Interface mutations in a minibinder against a Bacillus Knr4/Smi1-like protein

The starting design was a 68-residue minibinder that lay with three strands and their neighbouring loops against a Knr4/Smi1-like domain-containing protein from Bacillus, possibly represented here by a single domain. All structures and binding effects described below were predicted by computation, and none was measured in the laboratory.

Target sequence: MVEWDFAESPVSEDQIHKIESKLGIKFPTDYIECVKKNGGGTPTPEVFDAGKRKEAVFGYLYSFHEDSNSYIMNAYNRYRDGRMAKGLIPFADDAFGNEICFDFRKNQHNPTICFWDHEIAFENSGKAVFYICDSFTELINSLREYEEEE

Starting binder sequence: GSEGRISKFLKVRIPVEQPDGVYEVQITVPKRKGDPRYYFKAKSNGLSQEILDEVVDAYADELIEIIN

The predicted pose of the binder on its target:
């Protein structure tokens, strides 16, 4: 079971729907049910695999509070310079300045989850995106404790 | 090989006293080449980013030594 620490005050679904309208997308229902209660929070356990990037660390869910340091529109707007494809919507960060995104590019009604690598995007934005899994729930269920040995 | 072994980040929780109470601040420090301070992530409910930055600055040298 994942625990969320440092979650900000709950938001209404109306506030989430306002952001959906600004972005021109619909967030998956499983994400909405989590983020309305836990936005701005960080999970325990926190480790996941992003394709070949083993043992990535889930950072913080972006927040729907406009005055939050972690406001989701600030994260989205940061990458409108061509580094990130428009169909990628960042919903969380990792511990290294990368983004965990919904990927709406292949199906705008059923996005997958992908990882966006900021260092690769600086050099070649077309190669910065790595598939993780098919849903927010699948990602959350994959979270595990950090282990030092393999 | 040592692949997959990551002792390359540190999470700490630090009590920070303010006039209106004590806040818990979590700092996440990934080990990186160069100056890791750009990648410190501090979070607390109720503290401004300015205060969070001051907390990071106060603990930065200690945290860097621990992760290295």
């Amino acid at each position: 079971m994942v625990e969320w620490d440092f979650a900000e005050s709950p938001v209404s679904e109306d506030q989430i729907h306002k952001i959906e309208s600004k972005l021109g997308i619909k967030f998956p229902t499983d994400y909405i049910e989590c983020v309305k209660k836990n936005g701005g929070g960080t999970p325990t356990p926190e480790v996941f695999d992003a394709g070949k990037r083993k043992e990535a660390v889930f950072g913080y869910l972006y927040s729907f509070h406009e005055d939050s340091n972690s406001y989701i529109m600030n994260a989205y707007n940061r990458y409108r310079d061509g580094r990130m494809a428009k169909g990628l919507i960042p919903f969380a960060d990792d511990a290294f300045g990368n983004e965990i995104c919904f990927d709406f590019r292949k199906n705008q009604h059923n996005p997958t989850i992908c990882f966006w690598d900021h260092e690769i995007a600086f050099e070649n934005s077309g190669k910065a995106v790595f598939y993780i899994c098919d849903s927010f729930t699948e990602l959350i269920n994959s979270l595990r404790e950090y282990e030092e040995e393999e | 090989g040592s692949e997959g072994r990551i002792s390359k980040f540190l999470k700490v929780r630090i009590p920070v006293e303010q006039p209106d109470g004590v806040y818990e601040v979590q700092i996440t420090v990934p080990k990186r080449k160069g100056d890791p301070r750009y990648y410190f992530k501090a979070k607390s409910n109720g503290l401004s980013q300015e205060i969070l930055d001051e907390v990071v600055d106060a603990y930065a040298d200690e945290l860097i030594e621990i992760i290295n």

Binder residues R13, E24, Q26, K43 and N45 surrounded F6, an aromatic loop residue of the target. Binder P30 and Y39 rested against target F96, while binder F9 met target V57 and Y146. Salt bridges joined binder K11, R13, R32, K41 and K43 to target E46, D5, E119, D93 and E8, respectively. Each variant was made by mutating the best binder so far, termed the baseline, and was compared with it.

(1) The variant K8F, Q26W, Y39L and K43W ranked lower than the baseline. On the binder's strands, Q26 had hydrogen-bonded to target Y60, and K43 had engaged target E8 and the G40 backbone. Bulky tryptophans may have suited these polar sites poorly, but the variant could not be placed reliably, and no single mutation could be blamed.

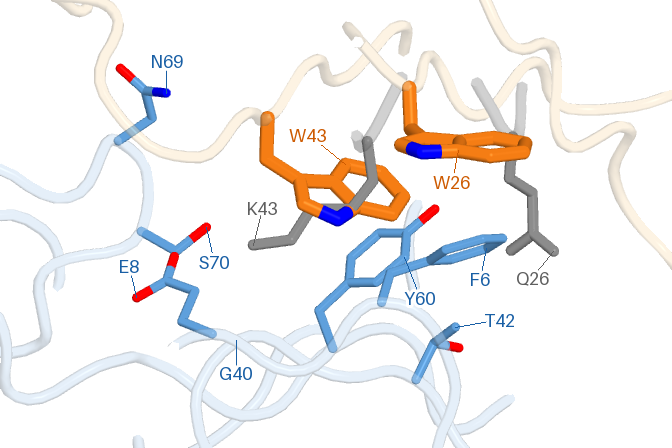
Binder mutations K43W and Q26W near target F6, E8 and Y60, with old side chains in gray, new ones in orange and target residues in blue. Throughout, dashed lines are the polar contacts of just the one model drawn; the description keeps to bonds found in a majority of the models.

(2) Combining E3Q, I6T, R32I and Q49F was predicted to be damaging. Isoleucine could not reproduce the salt bridge from binder R32 to target E119, nor phenylalanine the hydrogen bond from Q49, in the binder's helix, to target N69. These were plausible costs, although the new binding arrangement remained uncertain.

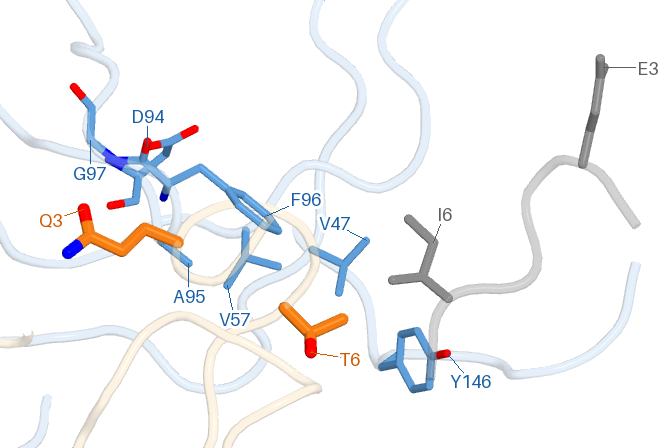
I6T and E3Q overlaid on the baseline pose, with target V57, F96 and Y146.

(3) The set R13I, Q26V, N45F and Q49S underperformed in silico. Around target F6, it removed the binder side chains that had paired with target D5 and hydrogen-bonded to Y60 and the F6 and A7 backbone. This polar rim may have helped to orient the binder, but no dependable model of the complex emerged to test that idea.

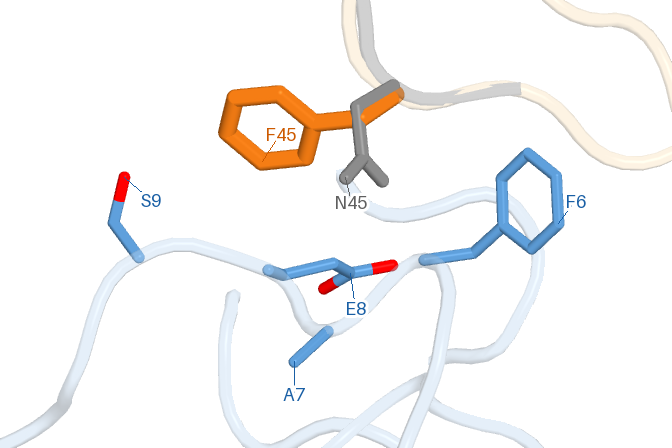
N45F superimposed on the baseline pose beside target F6, A7, E8 and S9.

(4) The single mutation E24Q ranked worse. E24, on the binder's second strand, had lain against target F6, and glutamine kept its shape while removing its charge. That contact did not explain the result, and the variant's position on the target was unresolved.

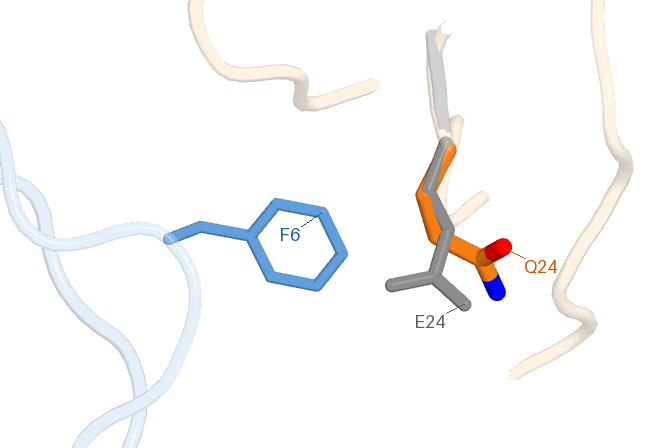
E24Q laid onto the baseline pose next to target F6.

(5) With I6V, F9W, E24K and Y39H, the design ranked lower. The mutations altered binder residues facing target Y146, V57, F6 and F96, and left no trustworthy pose. As in variant 4, the acid at binder position 24 was removed, which may have contributed.

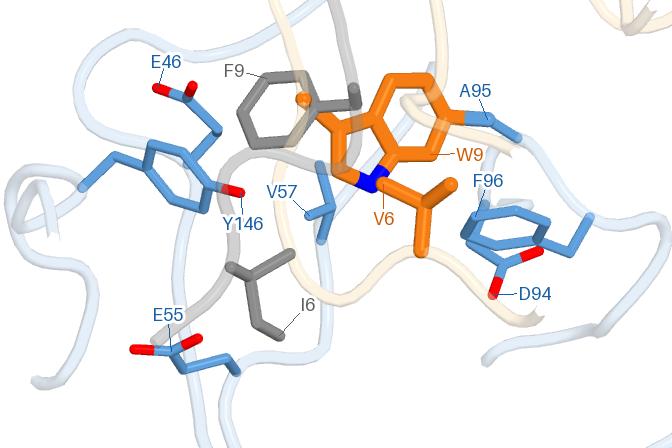
F9W and I6V among target E46, E55, V57 and Y146.

(6) P30V alone ranked far higher and became the baseline. Both proline and valine at this second-strand position lay against target F96, but the pose shifted. Binder I6 and R32 gained hydrogen bonds to target E55, and binder K11 gained one to target T44, while binder F9 and K43 lost their packing against target V57 and Y60. Valine favors extended strands and has the backbone NH that proline lacks, so it may have given a more regular strand while preserving a nonpolar partner for the target's ring.

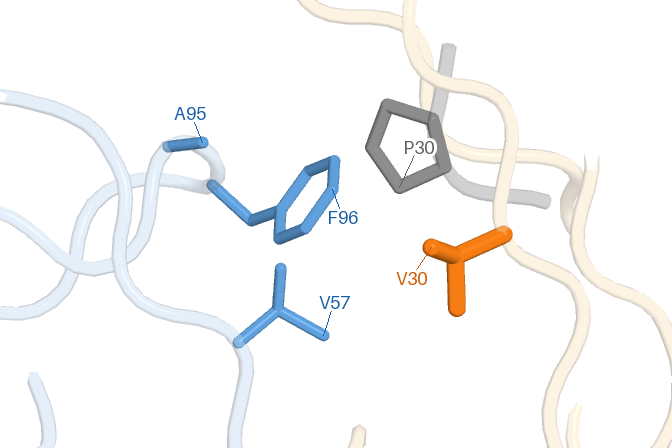
P30V beside target V57, A95 and F96.

(7) On its own, F9W underperformed the new baseline in silico. The larger ring on the binder's first strand kept the contacts with target E46 and Y146 and also reached V57. Elsewhere, binder K33 lost a salt bridge to target E149, and binder N45 lost its hydrogen bond to the target A7 backbone. The added packing apparently did not compensate for the changes it brought.

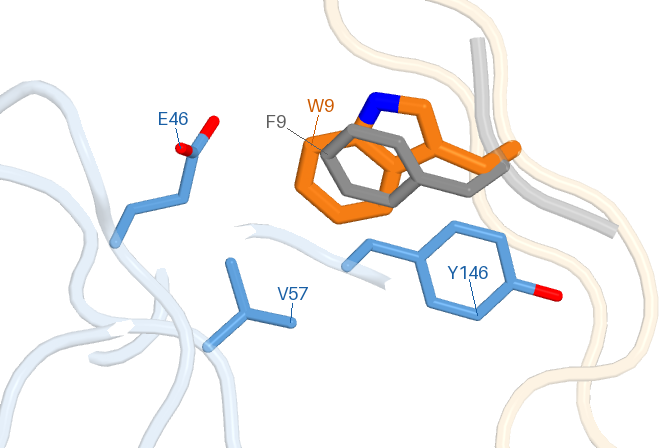
F9W with target E46, V57 and Y146.

(8) Together, E3F, F9N, T28D and K43Y were predicted to be tolerated, ranking about level with the baseline, which was retained. On the binder's third strand, Y43 exchanged the lysine's hydrogen bond to target G40 for broader packing on target F6, T42, G59 and Y60. E3F removed a negative charge near target D117, whereas binder N9 kept target Y146 but lost E46, and binder D28 found no lasting partner. Gains and losses may have cancelled.

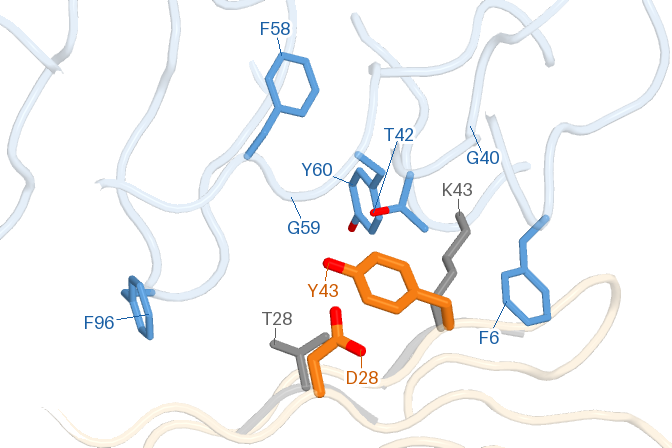
K43Y and T28D with target F6, T42, G59, Y60 and F96.

(9) G1M, S7T, N45L and Y59N left the ranking essentially unchanged and were not carried forward. Binder M1 reached target I120, and L45, in a binder loop, replaced hydrogen bonds to the target backbone with packing against target F6 and E8. The asparagine's bonds therefore appeared dispensable in this combination.

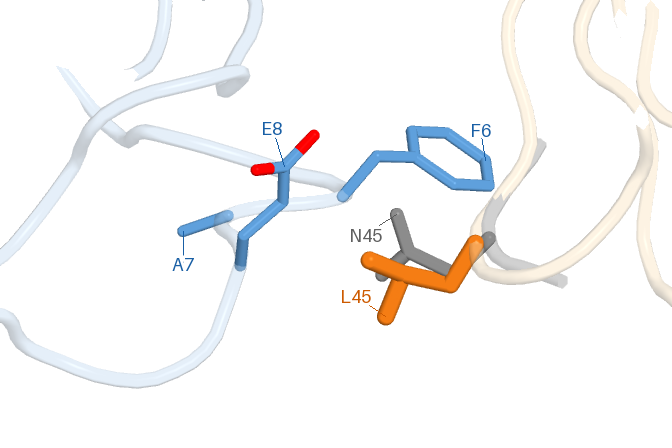
N45L alongside target F6, A7 and E8.

(10) The variant E3K, S7L, F9A and K43V ranked worse. Binder position 3 lost contact with target R53, position 9 with E46, and position 43 with the G40 backbone. Binder L7 gained a backbone hydrogen bond to target Y146 and binder V43 reached target Y60, but these may not have offset the losses.

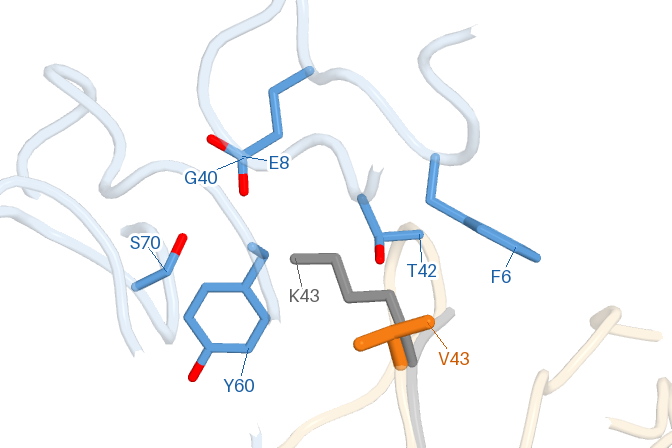
K43V near target F6, G40 and Y60.

(11) The combination F9W, Y39R, S48L and I67A outperformed the baseline in silico and replaced it. Binder W9 spread across target E46, V47, V57 and Y146. On the third strand, binder R39 still lay against target F96 and now hydrogen-bonded to its backbone, a dual role suited to arginine's long chain and polar tip. Nearby, binder K41 left target D93 to bond with target T42 and the F58 backbone. Binder L48 only grazed target N69, and A67 made no persistent contact. This variant alone could not apportion the credit.

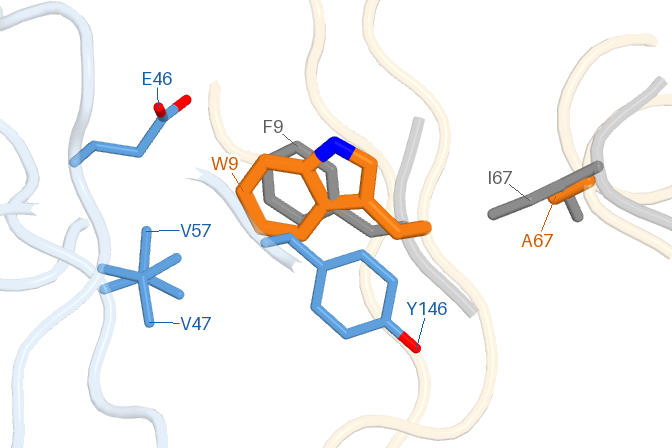
F9W and I67A, with target E46, V47, V57 and Y146.

(12) L48M was predicted to be tolerated, with no appreciable change in rank, and leucine was kept. Either side chain in this binder loop merely brushed target N69, consistent with a peripheral position.

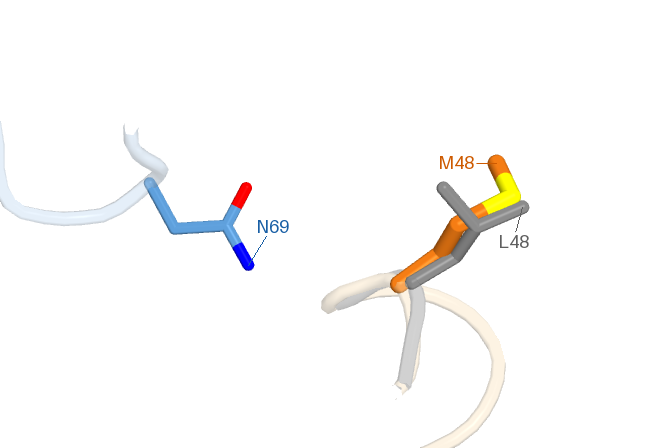
L48M next to target N69.

(13) The reversion R39Y ranked lower. Tyrosine preserved packing against target F96 but lost the hydrogen bond to its backbone. Binder K41 returned to target D93, giving up its bonds to T42 and F58, and binder S2 lost a bond to target R53. This isolated a predicted benefit of R39, probably arising from both its own hydrogen bond and its influence on K41.

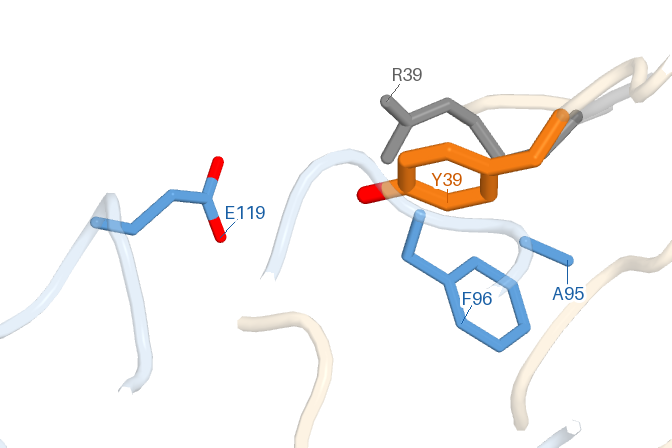
R39Y with target A95, F96 and E119.

(14) S2D, E24R, V30L and L47G were jointly predicted to be severely damaging. Binder S2 had hydrogen-bonded to target E119, which an aspartate might repel. The variant also reversed the charge at binder position 24 and enlarged the valine facing target F96. Without a credible pose, these explanations remained conjectural.

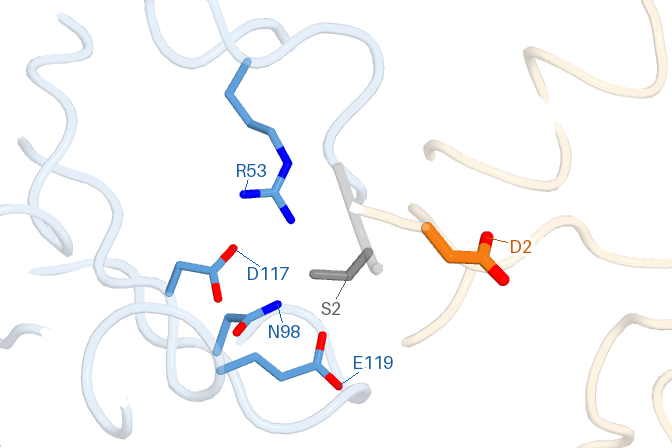
S2D overlaid on the baseline pose near target R53, D117 and E119.

(15) Introducing S2W, W9N, K11L and F40M made the design rank far worse. Leucine could not sustain the bonds from binder K11 to target T44 and E46, and asparagine lacked the broad surface of binder W9. However, N9 had been tolerated in variant 8, and the new contacts could not be assigned, so the decline could not be attributed to position 9 alone.

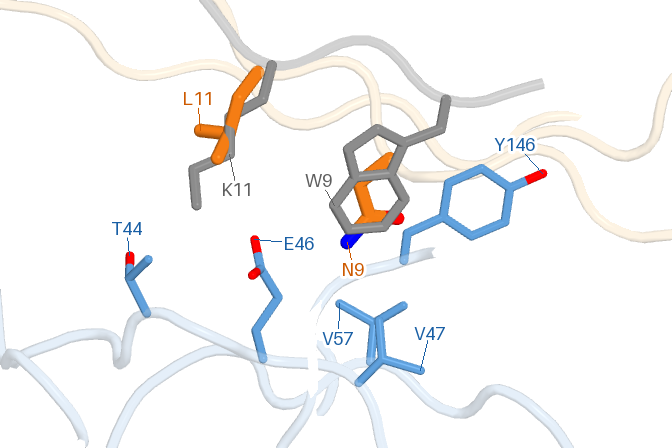
W9N and K11L superimposed on the baseline pose, with target T44, E46, V57 and Y146.

(16) The variant S7F, R32K, F40V and K41I ranked far lower. Binder S7 and F40 had made only marginal contact, whereas binder R32 had bonded to the target E55 backbone and binder K41 to target T42 and F58. Loss of the amino group at position 41 was a plausible cause, although it was not isolated and the variant had no well-defined placement.

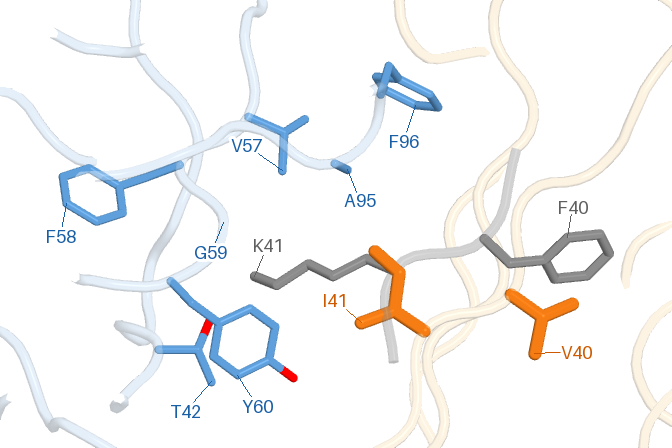
K41I and F40V among target T42, F58, G59 and F96.

The best design overall was variant 11, which carried F9W, P30V, Y39R, S48L and I67A. It ranked far higher than the starting design, and its interface was predicted with confidence.

Final binder sequence: GSEGRISKWLKVRIPVEQPDGVYEVQITVVKRKGDPRYRFKAKSNGLLQEILDEVVDAYADELIEIAN

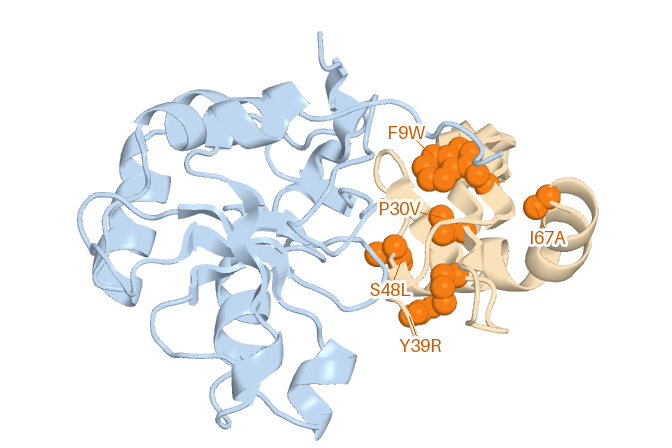
The final complex, with the target in pale blue, the binder in pale orange and the side chains that differ from the start as orange spheres.

For this target, the predictions most clearly favored valine at binder position 30 and arginine at 39, both against target F96, since single mutations supported each choice. They also favored designs retaining lysines at binder positions 41 and 11, which reached target T42 and F58, and T44 and E46, respectively, although that evidence came from combined mutations. Tryptophan at binder position 9 covered the target patch of V47, V57 and Y146, but was unfavorable when introduced alone and improved the ranking only in the set containing R39.

Around target F6, the best model kept binder R13, E24, Q26, K43 and N45, with tyrosine at 43 or leucine at 45 tolerated in particular combinations. The predictions argued against proline at binder position 30, against removing the acid at 24, and against replacing several hydrogen-bonding or salt-bridging side chains on the strands with hydrophobic ones at once.